Student: The site on this target, a DUF6165 family protein from Azorhizobium, features a helix phenylalanine surrounded by side chains from an 84-residue minibinder.

The target: MTDHDKTPVQSHSGPAATPAPLEVSIPISLGELLDKVSILEIKSERITQPERLVNVHHELALLNAARDATLGPLSAEIASLAQQLKAVNERIWDAEEVVHGEDHATLSDAAFLRQARIAFEQNDSRARLKRKINDLTGSAVVEEKSYPNFGEEG

The starting binder: SDSDLTEEEREALNKKIMKEVKKLIGEGNYREAIKKLFDLLEDNPNNKELAKKVREILIDLLSIPIRGPTGQAMEDLAKILASV

Structure prediction before any mutation:
Amino acid sequence: MTDHDKTPVQSHSGPAATPAPLEVSIPISLGELLDKVSILEIKSERITQPERLVNVHHELALLNAARDATLGPLSAEIASLAQQLKAVNERIWDAEEVVHGEDHATLSDAAFLRQARIAFEQNDSRARLKRKINDLTGSAVVEEKSYPNFGEEG
Amino acid sequence: SDSDLTEEEREALNKKIMKEVKKLIGEGNYREAIKKLFDLLEDNPNNKELAKKVREILIDLLSIPIRGPTGQAMEDLAKILASV
Repeated sequence: MTDHDKTPVQSHSGPAATPAPLEVSIPISLGELLDKVSILEIKSERITQPERLVNVHHELALLNAARDATLGPLSAEIASLAQQLKAVNERIWDAEEVVHGEDHATLSDAAFLRQARIAFEQNDSRARLKRKINDLTGSAVVEEKSYPNFGEEG
Repeated sequence: SDSDLTEEEREALNKKIMKEVKKLIGEGNYREAIKKLFDLLEDNPNNKELAKKVREILIDLLSIPIRGPTGQAMEDLAKILASV
């Protein structure tokens, strides 16, 4: 696995001798941003390999900076929804660990089904929470299915 | 599922449901596809071959939102679905 190139601690305002990294900025909804942040927080708490943690912490810092630059303090209602969103993603992570684990083949069908239902039902809650955050903040960005969407409310 | 079905009726029903699952996945209706896969697994406790296929599809469908880059599991899923 190729190491991340570390960005030097240098100003980009210097002469044009050093090319900037190629990055693209795109608009995303607040619900999507908070969802990504919550998943990175879970990764930072659960992953033990130091090389992977460096990458997780770097991305988390970038997204936290983007959130802070876009918003002042979150309203109490949005902060509560963000906490609920993290809790939902923790339940999905735990269920996914069971169904994807190296020992998943030894799982009885009943045990597999119990965990798969948890992941399914909590993904429904995840989508609902993201939608509510977006509705409360008036997001004009509507993401069409970049991955399976379980929580189609109609 | 109906516990009164013969083995042949059960197999025919399972094939029909799997066809519906493939259609639902192709339409992007993953919620209904997953619900049908849960029923297949629950209703066929002694069919190891079906359970293996159903569990593989479920693992792919359920993993996409949380674990990694979007799109890769869709390609893996298309491969699995072609094999059923």

Tutor: That is target F120. All structures and outcomes here are computed predictions, with no assay behind them. Each mutant is compared with the template, the best design so far. Swaps are in the binder, and residues numbered above 84 are the target's.

Student: How's binding affected by R31→H?

Tutor: It isn't, really, in the prediction. On the binder's second helix, histidine gives up arginine's salt bridge to D124 but still rests against F120 and F150, and adds Y147.

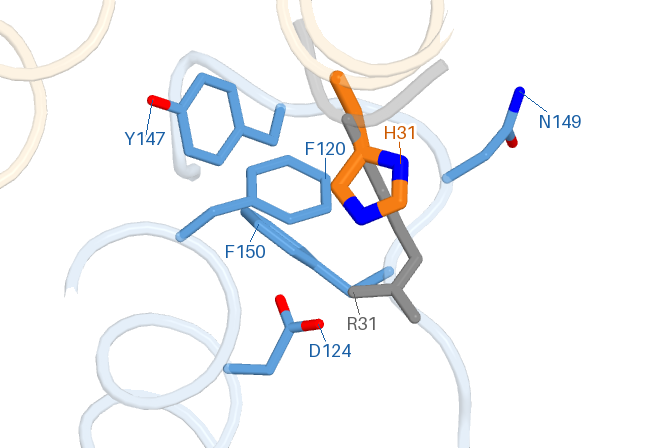
R31→H near target F120, D124 and Y147, with the old side chain gray, the new one orange and target residues blue. Here and below, any dashes link polar atoms that lie close in one sampled model; some don't hold up in repeat predictions, and the text doesn't count them.

Student: What does I64→V do to the strength of the complex?

Tutor: Nothing notable is predicted. The shorter side chain, on the third helix, loses touch with Y147, so that contact seems dispensable.

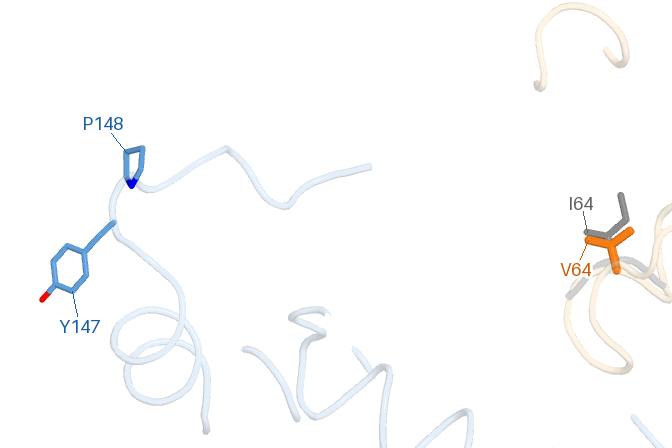
I64→V beside target Y147 and P148.

Student: What would you expect from I66→V?

Tutor: Expect roughly unchanged binding. Isoleucine lies against target I39, N89, I92 and E96, while valine, also greasy, settles against I92 and W93.

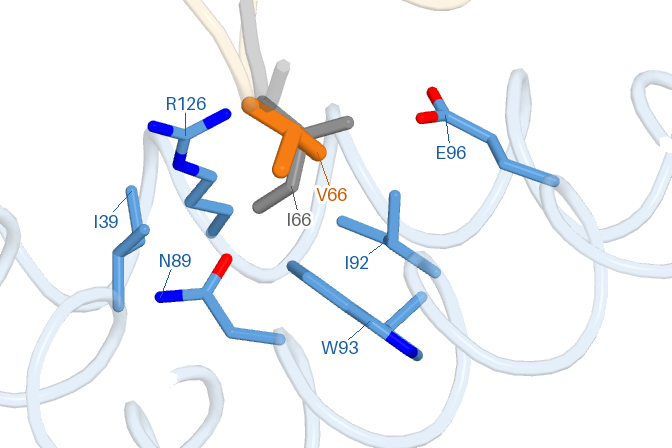
I66→V among target I39, N89, I92, W93 and E96.

Student: How does Y30→L affect binding?

Tutor: Hardly at all, as modelled. The tyrosine leans on P148, whereas leucine only grazes P148 and F150, suggesting the ring contributes little.

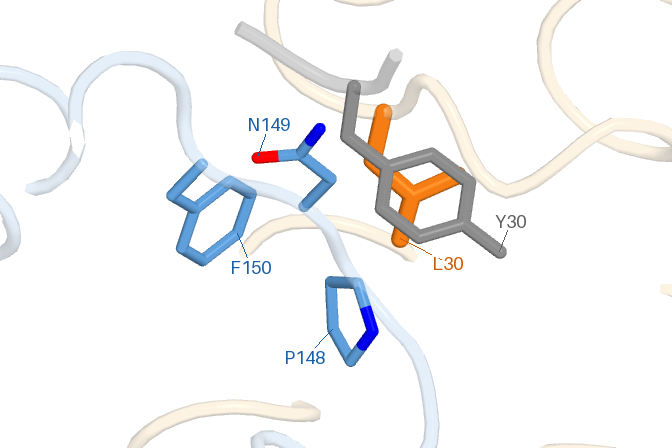
Y30→L near target P148, N149 and F150.

Student: What does Y30→F + K36→I do to the complex?

Tutor: Its predicted strength stays about level. Phenylalanine meets Y147 instead of P148, and position 36 has no lasting target contact either way. The binder shifts, taking its I66 away from target I39 and I92.

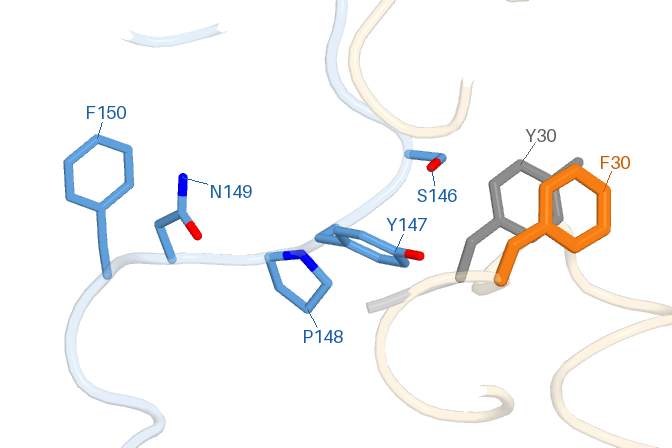
Y30→F beside target Y147 and P148.

Student: What should I expect with I59→S + I64→L?

Tutor: Expect similar binding. Serine trades isoleucine's contacts with H100 and F112 for a hydrogen bond to the V99 backbone. Position 64 moves from Y147 to P148, and binder K48 gains a salt bridge to D109. The starting design remains the template.

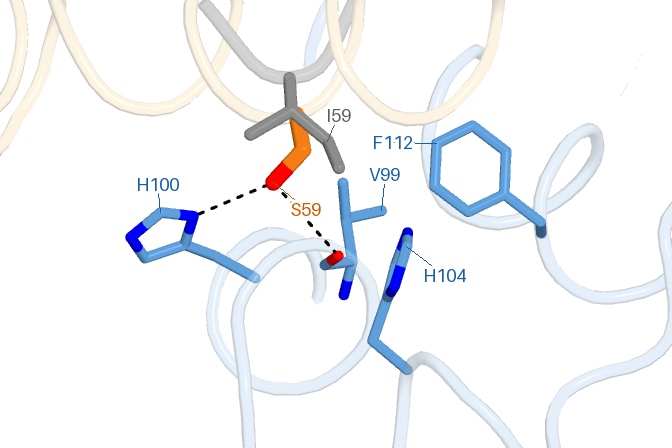
I59→S near target V99, H100 and F112.

Student: How's binding affected by F38→M?

Tutor: Positively, the prediction says, and this becomes the template. Methionine, on the second helix, touches the same L113, A116, R117 and F120 as the ring. Binder D39 gains a salt bridge to R117 and N29 a hydrogen bond to N149, while L62 leaves F120. A flexible hydrophobic chain may let the helices settle together more comfortably.

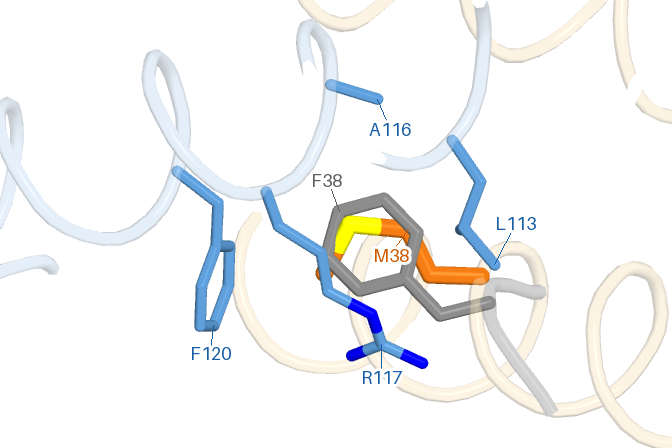
F38→M against target L113, A116, R117 and F120.

Student: What does Y30→K + R55→H do to the complex?

Tutor: It weakens it greatly, as computed. Arginine bonds to the backbones of H104 and L107 and pairs with negatively charged D109. The shorter histidine keeps F112 and hydrogen-bonds to D109, but loses both backbone bonds. Lysine drops the tyrosine's Y147 contact, the binder shifts, and its N29 and P65 lose their partners. Neither swap can be blamed alone.

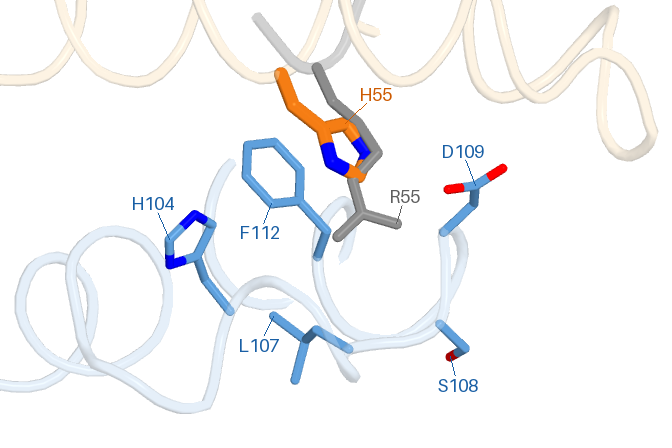
R55→H near target H104, L107, D109 and F112.

Student: What would you expect from I59→A + P65→V?

Tutor: Expect stronger binding, probably; both swaps join the template. Alanine only brushes H100 and F112, where isoleucine sits snugly. Valine meets Y147, giving up proline's N123 contact and backbone bond to R126. Meanwhile binder K48 pairs with D109, L62 regains F120 and I66 reaches N123, though N29 loses N149. The benefit may lie in this resettling, with neither swap's share isolated.

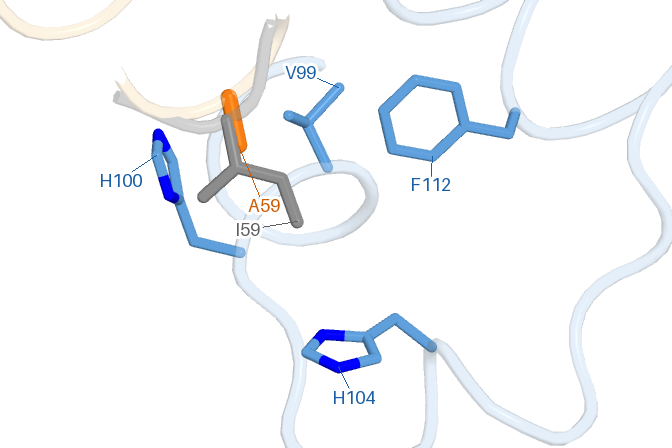
I59→A beside target V99, H100 and F112.

Student: How does L58→M affect binding?

Tutor: Very little, by prediction. Both hydrophobic side chains lie against the F112 ring.

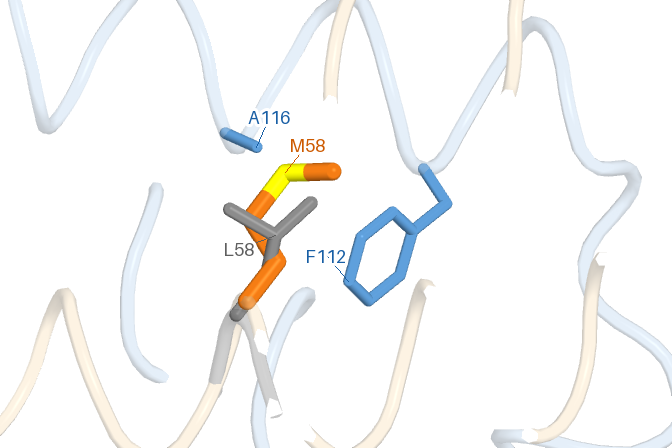
L58→M near target F112 and A116.

Student: What does I25→W + L62→W do to the complex's strength?

Tutor: It lowers it sharply in the model. Position 25 stays clear of the target. L62 fits against A116 and F120, whereas tryptophan spreads across E96, V99, Q115, A116 and A119, and both it and binder K35 lose F120. The ring may be too bulky here, although W25 could also disturb the binder itself.

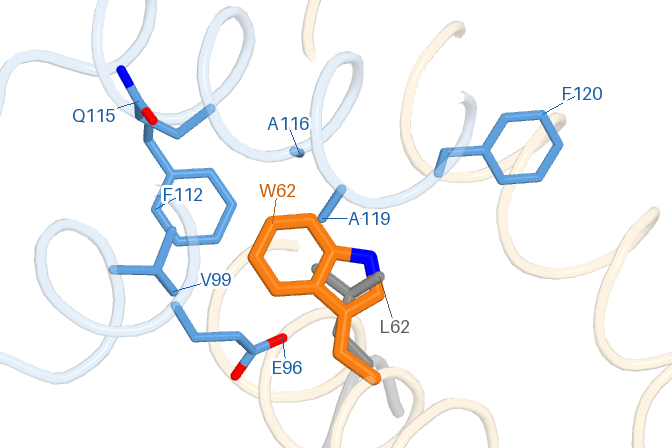
L62→W among target E96, V99, Q115, A116, A119 and F120.

Student: What should I expect with I34→D?

Tutor: Expect weaker binding, likely. Aspartate still touches F120, but binder R31 and K35 come off that ring and K48 loses its salt bridge, despite new contacts from L62 and S63. Burying a negative charge against an aromatic ring is probably costly.

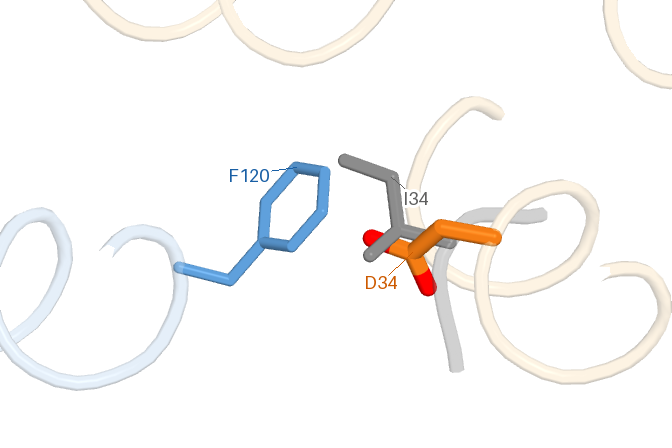
I34→D beside target F120.

Student: How's binding affected by L41→V + R55→E?

Tutor: It isn't much, as modelled. Valine keeps L113 but loses D109 and F112. Glutamate retains F112 and hydrogen-bonds to H104, yet replaces the D109 salt bridge with two negative charges close together. The contacts don't explain why this is tolerated.

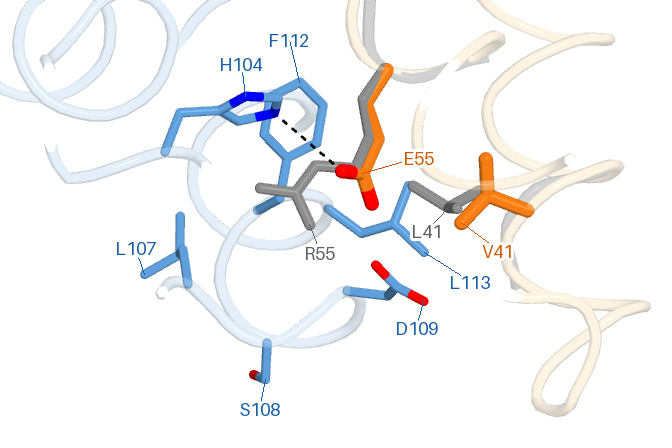
L41→V + R55→E near target H104, D109, F112 and L113.

Student: What does E27→S + P45→A do to the complex?

Tutor: Nothing notable is predicted. Position 27, on the first helix, has no lasting target contact, and loop position 45 merely skims D109 before and after.

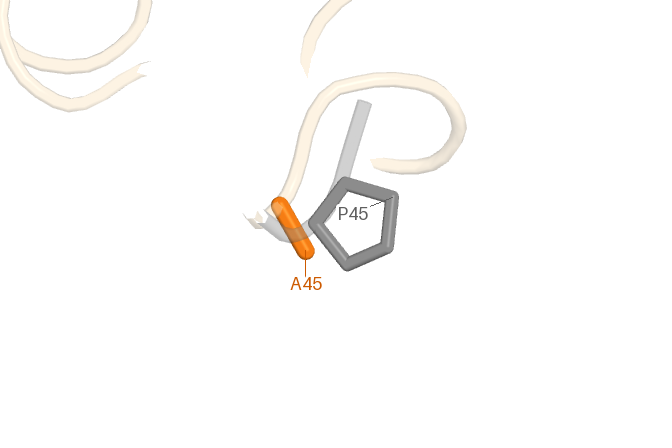
P45→A, with no target residue close enough to be drawn.

Student: What would you expect from R31→W?

Tutor: Expect about the same binding. Tryptophan keeps F120 and adds Y147 and P148, perhaps offsetting the lost D124 salt bridge, much as histidine may.

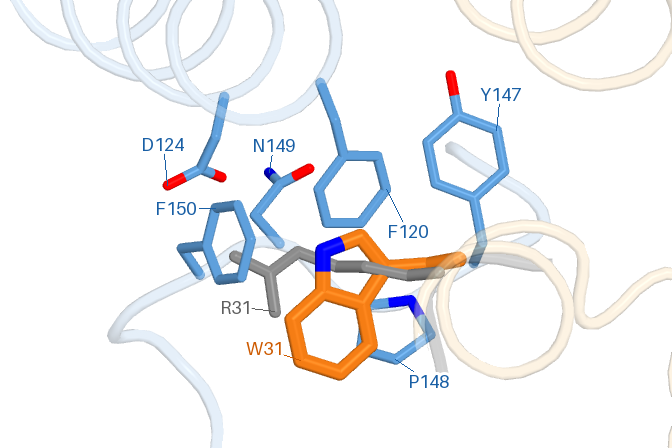
R31→W among target F120, D124, Y147 and P148.

Student: How does R55→L affect binding?

Tutor: Negatively, the prediction says. Leucine keeps F112, but its side chain cannot pair with D109 or bond to the H104 and L107 backbones. Binder M38, L41 and E42 also lose some packing. This polar patch seems to need a polar partner.

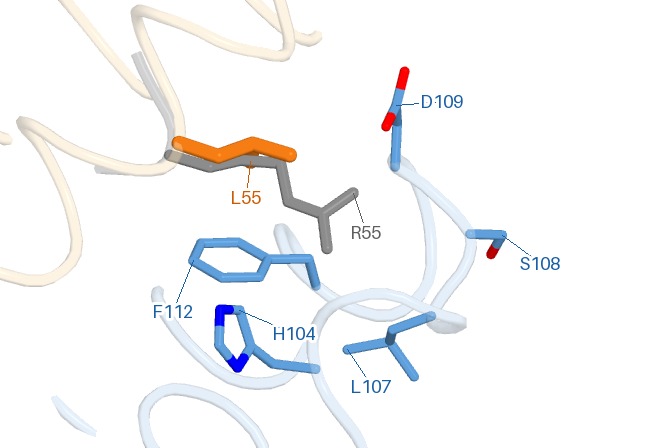
R55→L near target H104, L107, D109 and F112.

Student: What does A59→T do to the complex's strength?

Tutor: Little, as computed. Threonine sits more firmly on V99 and H100 than alanine does, to no evident advantage.

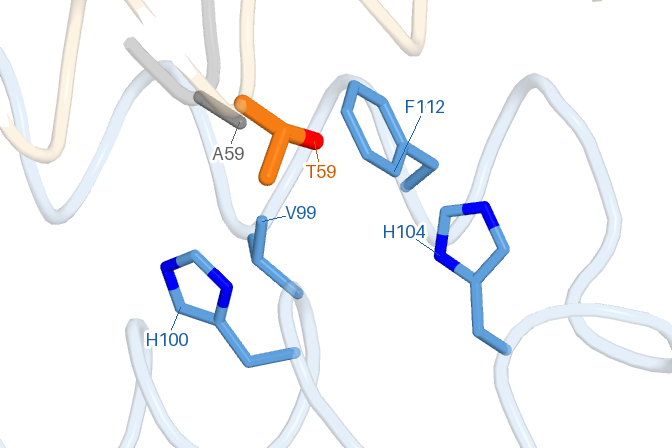
A59→T beside target V99 and H100.

Student: What should I expect with R55→K?

Tutor: Expect roughly unchanged binding. Lysine preserves the D109 salt bridge and the F112 contact, although binder K48 lets go of D109. Arginine's backbone bonds appear optional when a long polar side chain remains.

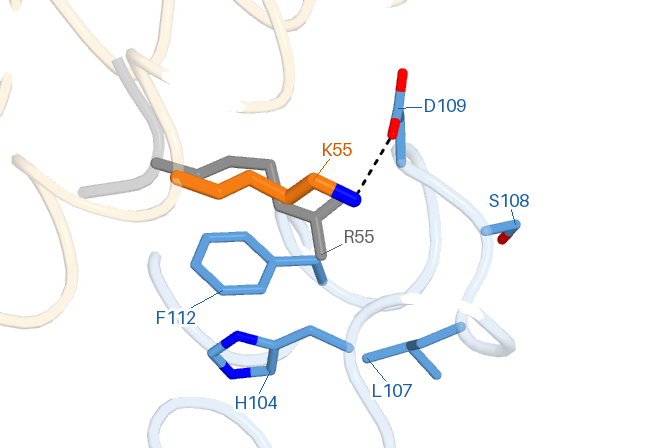
R55→K near target H104, L107, D109 and F112.

Student: How's binding affected by G26→T + A59→F?

Tutor: It isn't, really, in the model. Threonine just brushes N149 and F150, where glycine has no steady contact. Phenylalanine goes beyond alanine's light touch, covering V99, H100 and H104, with a backbone bond to H100. More contact need not mean better predicted binding.

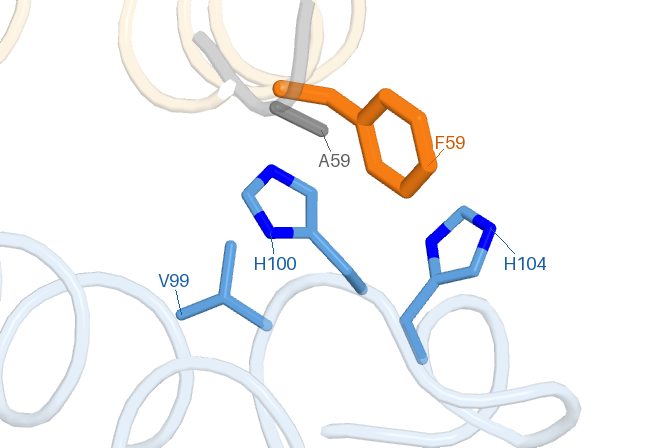
A59→F against target V99, H100 and H104.

Student: Which design comes out best overall?

Tutor: The one carrying F38→M + I59→A + P65→V. It is predicted to bind far better than the start, with a confidently modelled interface.

Its sequence: SDSDLTEEEREALNKKIMKEVKKLIGEGNYREAIKKLMDLLEDNPNNKELAKKVREILADLLSIVIRGPTGQAMEDLAKILASV

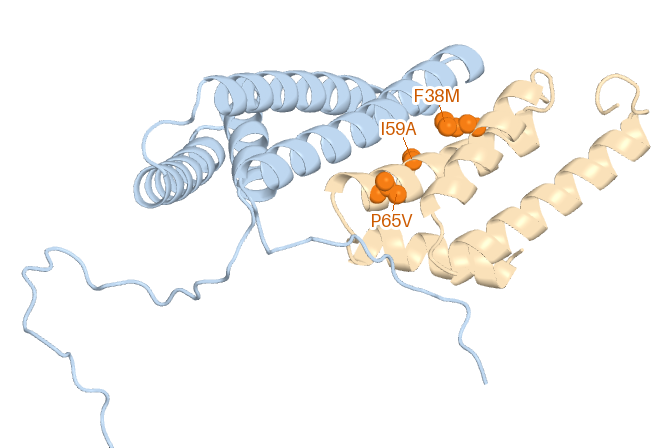
The whole final complex, with the target pale blue, the binder pale orange and the side chains changed from the start as orange spheres.

Student: So what does this target want from a binder?

Tutor: The predictions favor a hydrophobic face over target F112, L113, A116 and F120, supplied by binder I34, M38, L41, L58 and L62. Methionine is preferred to phenylalanine at 38 and matches leucine at 58. A59 and V65 are favored as a pair, with V65 on Y147 and neighboring I66 against I92.

Salt bridges border that face: binder K48 and R55 with D109, E42 with R117, R67 with E96 and R31 with D124, though 31 also accepts histidine or tryptophan. Position 55 does best with something long and polar, such as arginine or lysine; even glutamate passes alongside L41→V. Positions 59 and 64 tolerate variety.

The predictions argue against aspartate at 34 beside F120 and leucine at 55. Be wary also of tryptophan at 62 and histidine at 55, remembering that each appears only together with another swap.